User: A loop tyrosine, touched by all three CDRs of a nanobody, marks this site on a ParB/Sulfiredoxin domain-containing protein from leotiomyceta.

Target: MTPKEPYLLGLVRIRLANLKPDPMKHIQTAKVDQLVEGFRKFGCGNDINKHAIPALMDRASFRDALAQAGIQSFSLCDVEEGSQLLSLPDTEKLAILYGEHRLEAARRHLPADNRWWLVKVYDRSRFNKIHENQTW

Starting nanobody: QVQLQESGGGLVQAGGSLRLSCAVSGISVSDSMMYWYRQAPGKQRELVAIINYAGLIAYADSAKGRFTISRDNTKNTVYLQMDNLKPEDTAVYYCNAEDDDGEYWGQGTQVTVSS

Predicted structure:
């Protein structure tokens, strides 16, 4: 049974170009290399729920993106199952909460015309930095 | 081997406080996505709080203003401070971690709030 996550907006496939890693995250080259090698040998699992990358988006922006893609509310099982690729403008960037090494490895492994990952899209308005003195 | 061990649960009167701890080994809490979940009998497991490696935090509506997630990187431990506890907070509380390699769960700690 899926955990209750009221600020989770949906589970969708998003092109890697629309994902924004934290620029302050230190990327360990050895970890990325290990992930790339694993992807080559066993598959990358970009569509597997436990490998999904958590990311932030405004609720209204997510709703508008779904509407532009023709995804209706009665089709939420496809969104909740993560079968839909949500096409976003090149200027739309979702800040990721985790998964910078996986994202970098995916950029190296996936072909340019099929670079997407399953993303857990969270409502940006529910997240705050401790003491609220920094922007994301 | 990654292990998550919750502690600090127990029986408390309504209005009281508890601090839950999640001691982590095998991975670093400062490089992980950390969660607290809870599950009451007969109910769906629900998210209570999130903290990512960079210190971004979110709370479920039922926890906001009463619960505080935090971490101590030197002890590799995540905490959930629970204040003004209510009978509806009665549940098993679980620590959950996510890193590049997988997802890990603790065994849970029981919190019981009597009226």
């Amino acid at each position: 049974m899926t955990p209750k996550e009221p600020y989770l907006l949906g589970l969708v496939r998003i092109r890697l170009a629309n994902l924004k890693p934290d620029p302050m995250k230190h990327i360990q080259t050895a970890k990325v290399d290990q992930l790339v090698e694993g992807f080559r040998k066993f598959g990358c699992g970009n569509d597997i729920n436990k490998h999904a990358i958590p990311a932030l988006m405004d609720r209204a922006s997510f709703r508008d993106a779904l509407a532009q893609a023709g995804i209706q509310s009665f089709s939420l099982c496809d969104v909740e199952e993560g079968s839909q690729l949500l096409s976003l403008p090149d200027t739309e960037k979702l800040a990721i909460l985790y998964g910078e090494h996986r994202l970098e490895a995916a950029r190296r492994h996936l072909p340019a015309d099929n670079r997407w990952w399953l993303v857990k899209v969270y409502d940006r308005s529910r997240f705050n930095k401790i003491h609220e003195n920094q922007t994301w | 081997q990654v292990q998550l061990q919750e502690s600090g649960g127990g029986l408390v009167q309504a209005g009281g406080s508890l601090r839950l701890s999640c001691a982590v080994s095998g991975i670093s809490v400062s490089d992980s996505m950390m969660y607290w979940y809870r599950q009451a009998p007969g109910k769906q497991r629900e998210l209570v709080a999130i903290i990512n490696y960079a210190g971004l935090i979110a709370y479920a509506d039922s926890a906001k203003g009463r619960f505080t997630i935090s971490r101590d990187n030197t002890k590799n431990t995540v905490y959930l401070q629970m204040d003004n506890l209510k009978p509806e907070d009665t549940a098993v509380y679980y620590c959950n971690a996510e890193d590049d390699d997988g997802e890990y769960w603790g065994q849970g700690t029981q919190v019981t709030v009597s009226s």

How are substitutions in this binder judged?

Model: Each trial is compared with the best design so far. Structures and outcomes alike come from computer predictions, with nothing measured in a lab. Numbering runs sequentially along each chain, without an antibody scheme.

User: In CDR2, Gly55 makes a backbone hydrogen bond with target Ile130, while Ile57 makes one with target Asn128 and leans on Ile130. What are G55A and I57L together likely to do to binding?

Model: Likely diminish it, so the starting design stays. Both positions keep their contacts, although binder Tyr37 loses its hydrogen bond to target Glu5. Nothing local explains the decline, and neither substitution can be singled out.

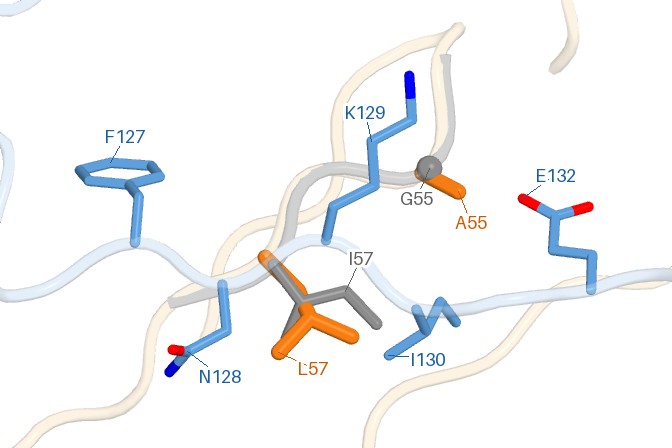
G55A and I57L near target Asn128 and Ile130, with old side chains gray, new ones orange and target residues blue. Each close-up shows one of several predicted models, with close polar atoms joined by dashes; a bond that most other predictions lack is treated as absent in the text.

User: CDR2's Tyr53 lies against target Lys25, Tyr98 and Glu100, hydrogen bonding to the last. Choose one label for Y53D: beneficial, detrimental, or neutral.

Model: Beneficial, as predicted, and it carries forward. Asp53 forms a salt bridge with target Lys25 and still touches Tyr98. That pairing probably outweighs the like charge of nearby target Glu100 and the loss of binder Gly55's backbone bond.

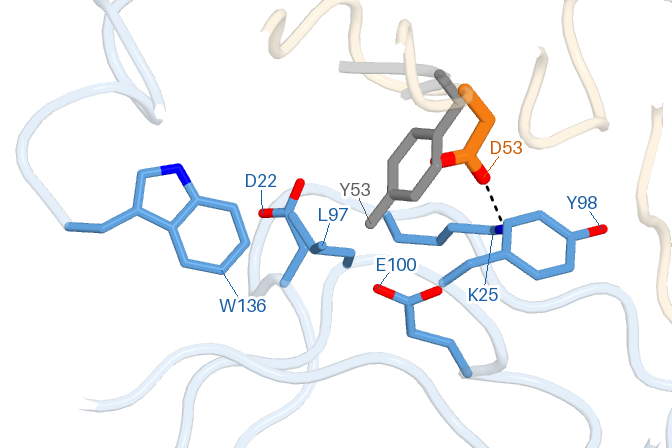
Y53D among target Lys25, Tyr98 and Glu100.

User: CDR2's Ala58 rests on target Tyr7 and Phe127. What does A58M do to the strength of the complex?

Model: Strengthens it in the model, so it is kept. Met58 contacts both rings plus target Arg126. Binder Tyr59 gains a backbone hydrogen bond to that arginine, while binder Tyr37 loses its bond to target Glu5. A long, flexible, nonpolar side chain plausibly fills this space better.

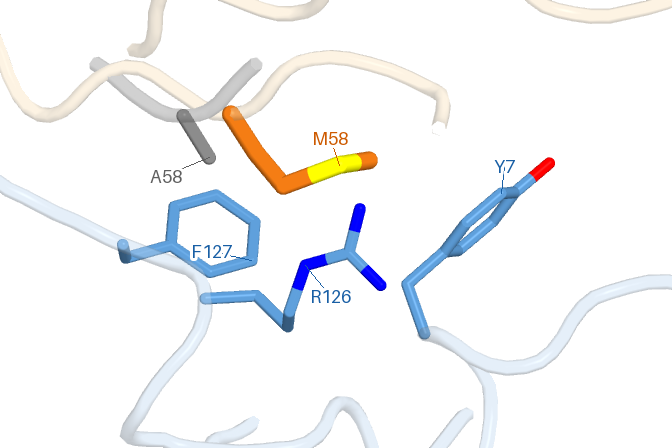
A58M beside target Tyr7, Arg126 and Phe127.

User: CDR3's Asp99 only grazes target Tyr98 and Arg102. What's D99E likely to do to binding?

Model: Likely nothing, and Asp99 stays. Glu99 just brushes target Tyr98, to which binder Asp100 gains a backbone hydrogen bond. Exchanging acids at such a marginal contact presumably matters little.

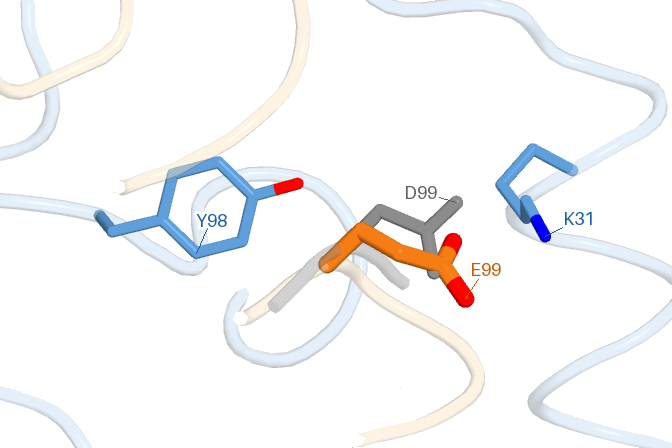
D99E with target Lys31 and Tyr98.

User: Binder Ile57 pairs with the backbone of target Asn128, and CDR3's Glu98 forms a salt bridge with target Arg102. Are I57K and E98S together beneficial, detrimental, or neutral?

Model: Detrimental in the prediction, so neither is kept. Both interactions disappear: Lys57 lies against target Ile130, and Ser98 hardly reaches target Lys50 and Tyr98. The nanobody shifts, taking its Leu47 and Met58 off target Tyr7. Either lost anchor could be responsible.

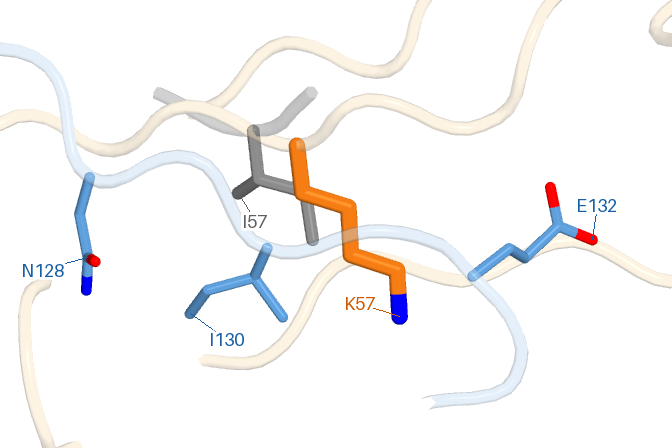
I57K near target Asn128, Ile130 and Glu132.

User: Binder Gly55 now skims target Asn128, Lys129 and His131. CDR3's Asp100 touches target Lys31 and hydrogen bonds to His101. What do G55L and D100Y do to the strength of the complex?

Model: They are predicted to strengthen it, and both join the best design so far. Leu55 bonds backbone to backbone with target Ile130 and covers Ile130 and Glu132. Tyr100 spans the target's helical Lys31, Gln34, Leu35 and His101, hydrogen bonding to Gln34 and, through its backbone, to Tyr98. Extra buried surface probably offsets binder Asp101's lost salt bridge with target Lys31, though the credit can't be divided.

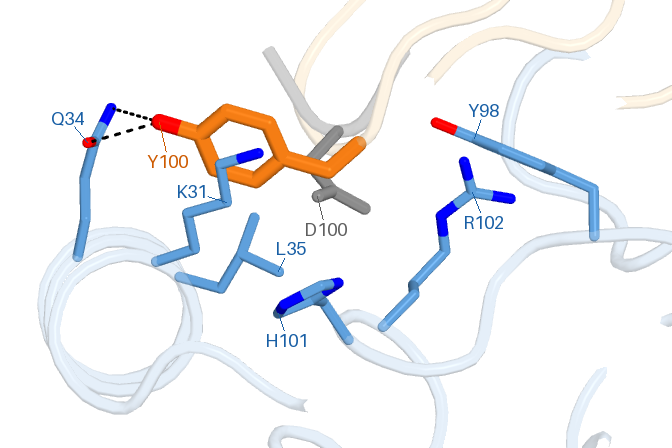
D100Y among target Lys31, Gln34, Leu35 and His101.

User: With binder Tyr100 spread over that helical patch, what's Y100E likely to do to binding?

Model: Likely diminish it, so tyrosine stays. The glutamate hydrogen bonds to target His101 and, through its backbone, Arg102, but gives up Lys31, Gln34 and Leu35. Binder Glu98 also loses its hold on target Tyr98 and Arg102. Polar contacts apparently can't replace the ring's coverage.

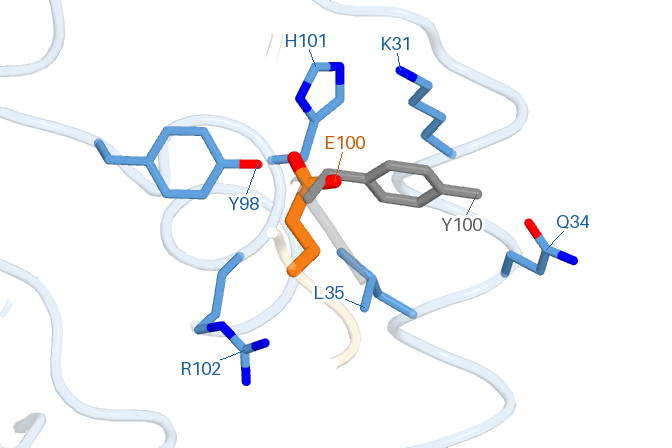
Y100E with target Gln34, His101 and Arg102.

User: Binder Ile57 bonds to target Asn128's backbone and touches Ile130, and binder Tyr100 covers the helical patch. Which label fits I57H plus Y100E: beneficial, detrimental, or neutral?

Model: Detrimental, by the model, and both are dropped. His57 keeps those contacts and adds a hydrogen bond to target Asn128's backbone. The glutamate retains only target Lys31 and the backbone bond to Tyr98, and binder Glu98 again loses its partners. Since Y100E is unfavorable alone, the histidine's own effect is unclear.

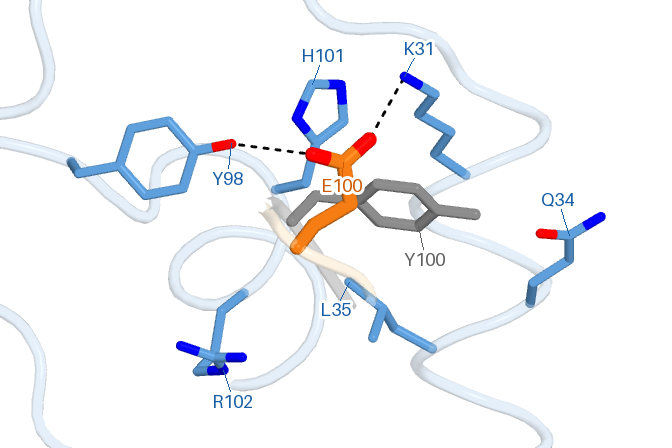
Y100E alongside target Lys31, Leu35 and Tyr98.

User: Y100Q puts an uncharged amide where the ring meets target Lys31, Gln34, Leu35 and His101. What does it do to the strength of the complex?

Model: Weakens it, as modelled, so Tyr100 remains. Gln100 hydrogen bonds to target His101 and keeps the backbone bond to Tyr98, but misses the rest of the patch. This suggests that glutamate's trouble goes beyond its charge.

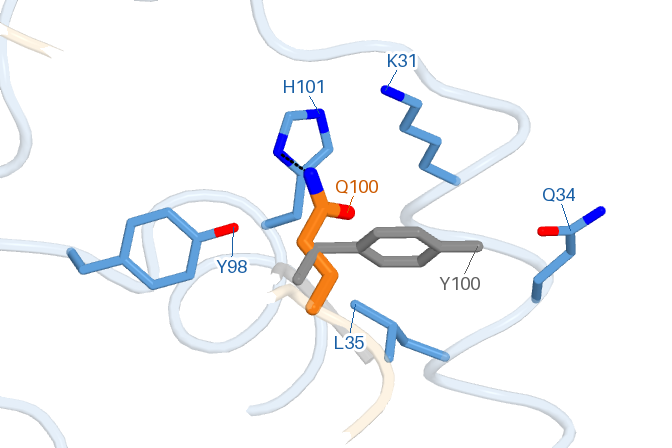
Y100Q near target Gln34, Tyr98 and His101.

User: Binder Leu55 sits against target Ile130 and Glu132, with a backbone bond to Ile130. What's L55F likely to do to binding?

Model: Likely nothing, and leucine stays. Phe55 makes the same contacts, while binder Asp31 gains a salt bridge with target Lys31. The surface seems to accept either large hydrophobic side chain.

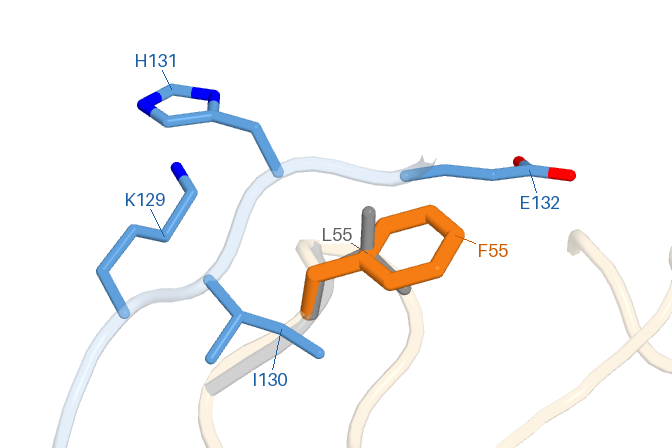
L55F beside target Ile130 and Glu132.

User: For that same leucine, bonded to target Ile130, choose one label for L55P: beneficial, detrimental, or neutral.

Model: Strongly detrimental in the prediction, and it is discarded. The nanobody can't be placed reliably, so there are no contacts to read. Proline lacks an amide hydrogen and restricts the backbone, which may disrupt CDR2's pairing with the target.

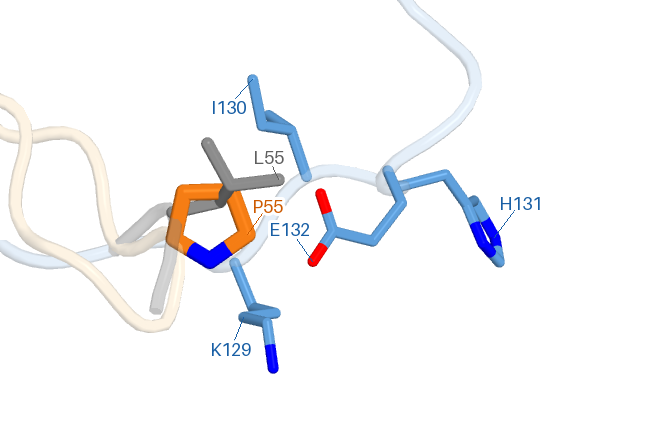
L55P laid onto the earlier design's pose, near target Lys129, Ile130 and Glu132.

User: Binder Leu55 and Ile57 both touch target Ile130 and bond to that loop's backbone. What do L55G and I57T do to the strength of the complex?

Model: They are expected to weaken it greatly, so neither carries forward. The backbone bonds survive, and Thr57 adds a hydrogen bond to target Asn128 while still touching Ile130. Gly55, however, no longer covers target Ile130 and Glu132. Reduced hydrophobic burial is a plausible cause, and either substitution could contribute.

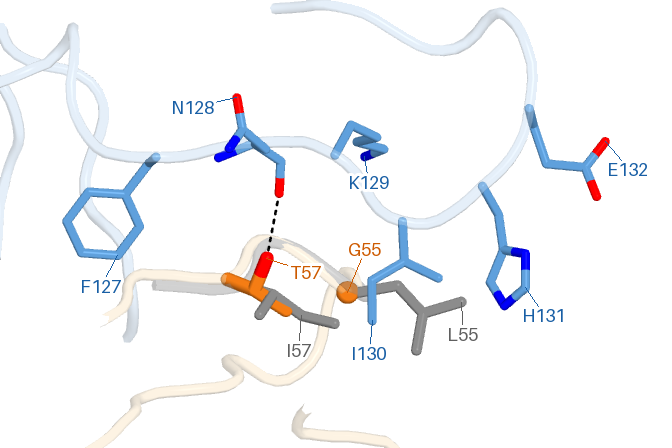
L55G and I57T along target Asn128, Ile130 and Glu132.

User: CDR1's Ser32 makes only glancing contact with target Tyr98. What's S32D likely to do to binding?

Model: Likely diminish it sharply, so serine stays. Asp32 touches just as lightly, but binder Asp31 and Asp53 lose their contacts with target Tyr98, and binder Tyr100 no longer rests against target Gln34. Another carboxylate in an already acidic region may unsettle the binder's loops.

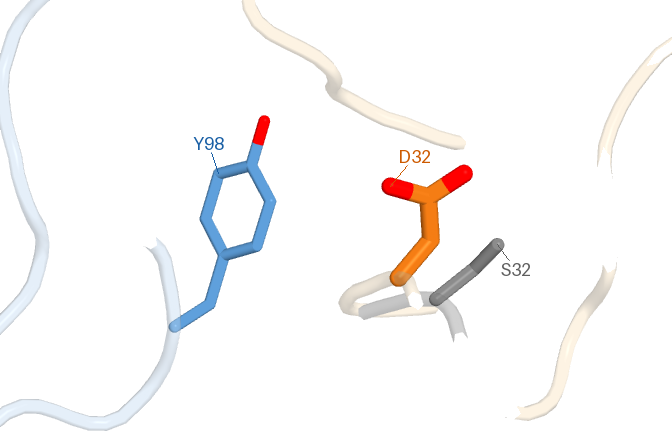
S32D next to target Tyr98.

User: Binder Met58 nestles against target Tyr7, Arg126 and Phe127. Is M58Y beneficial, detrimental, or neutral?

Model: Markedly detrimental, as computed, so methionine is retained. Tyr58 touches the same residues, and the contacts don't explain the drop. Perhaps a rigid ring fits poorly where a flexible chain can adapt.

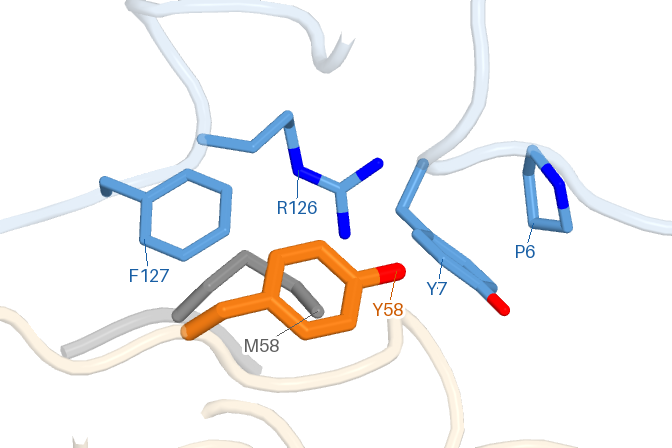
M58Y among target Tyr7, Arg126 and Phe127.

User: Binder Tyr100 covers the helical patch and hydrogen bonds to target Gln34. What does Y100L do to the strength of the complex?

Model: Weakens it greatly in the prediction, and it is set aside. Leu100 touches target Lys31 and makes backbone bonds to Tyr98 and Arg102, but loses Gln34, Leu35 and His101. Binder Glu98's contacts vanish too. Hydrophobicity alone seems insufficient without tyrosine's reach and hydroxyl.

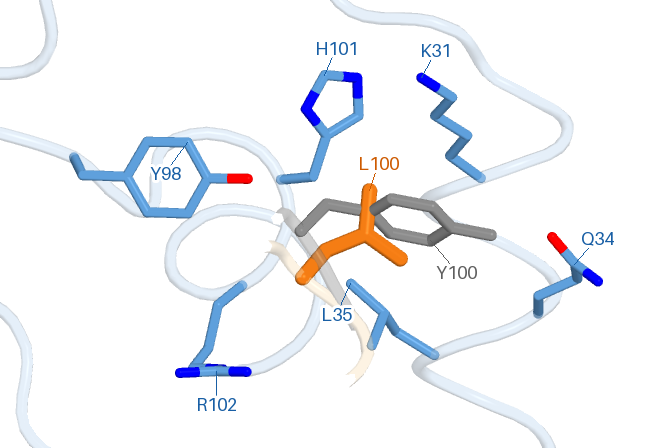
Y100L with target Lys31, Gln34, Leu35 and His101.

User: Which design is best overall?

Model: The one carrying Y53D, G55L, A58M and D100Y. It is predicted to bind far better than the start, with a confidently modelled interface.

Final nanobody: QVQLQESGGGLVQAGGSLRLSCAVSGISVSDSMMYWYRQAPGKQRELVAIINDALLIMYADSAKGRFTISRDNTKNTVYLQMDNLKPEDTAVYYCNAEDYDGEYWGQGTQVTVSS

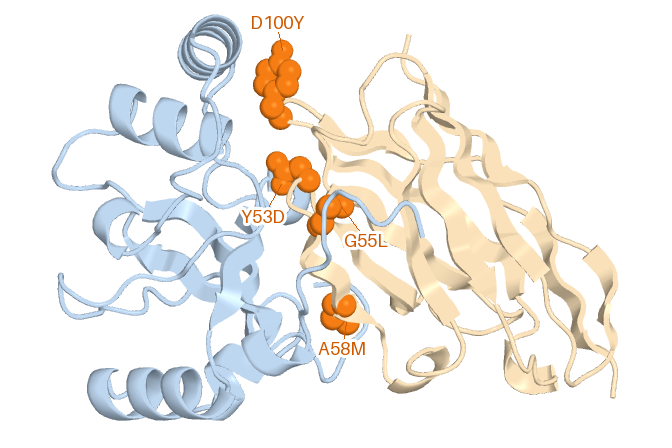
The whole final complex, with the target pale blue, the binder pale orange and side chains that differ from the start as orange spheres.

User: What does this target want from a binder?

Model: The predictions favor a CDR2 that pairs its backbone with target Asn128 and Ile130 and adds hydrophobic cover, with leucine or phenylalanine at binder position 55 and isoleucine retained at 57. They favor methionine at 58 against target Tyr7, Arg126 and Phe127, and aspartate at 53 facing target Lys25. In CDR3, they favor tyrosine at 100 across the helical patch, alongside binder Glu98's salt bridge to target Arg102. All three CDRs meet at target Tyr98.

They disfavor proline at binder position 55, aspartate at 32, tyrosine at 58, and glutamate, glutamine or leucine at 100. Glycine at 55 combined with threonine at 57 also fares poorly. Positions 57 and 98 change only alongside others, so their individual preferences remain less certain.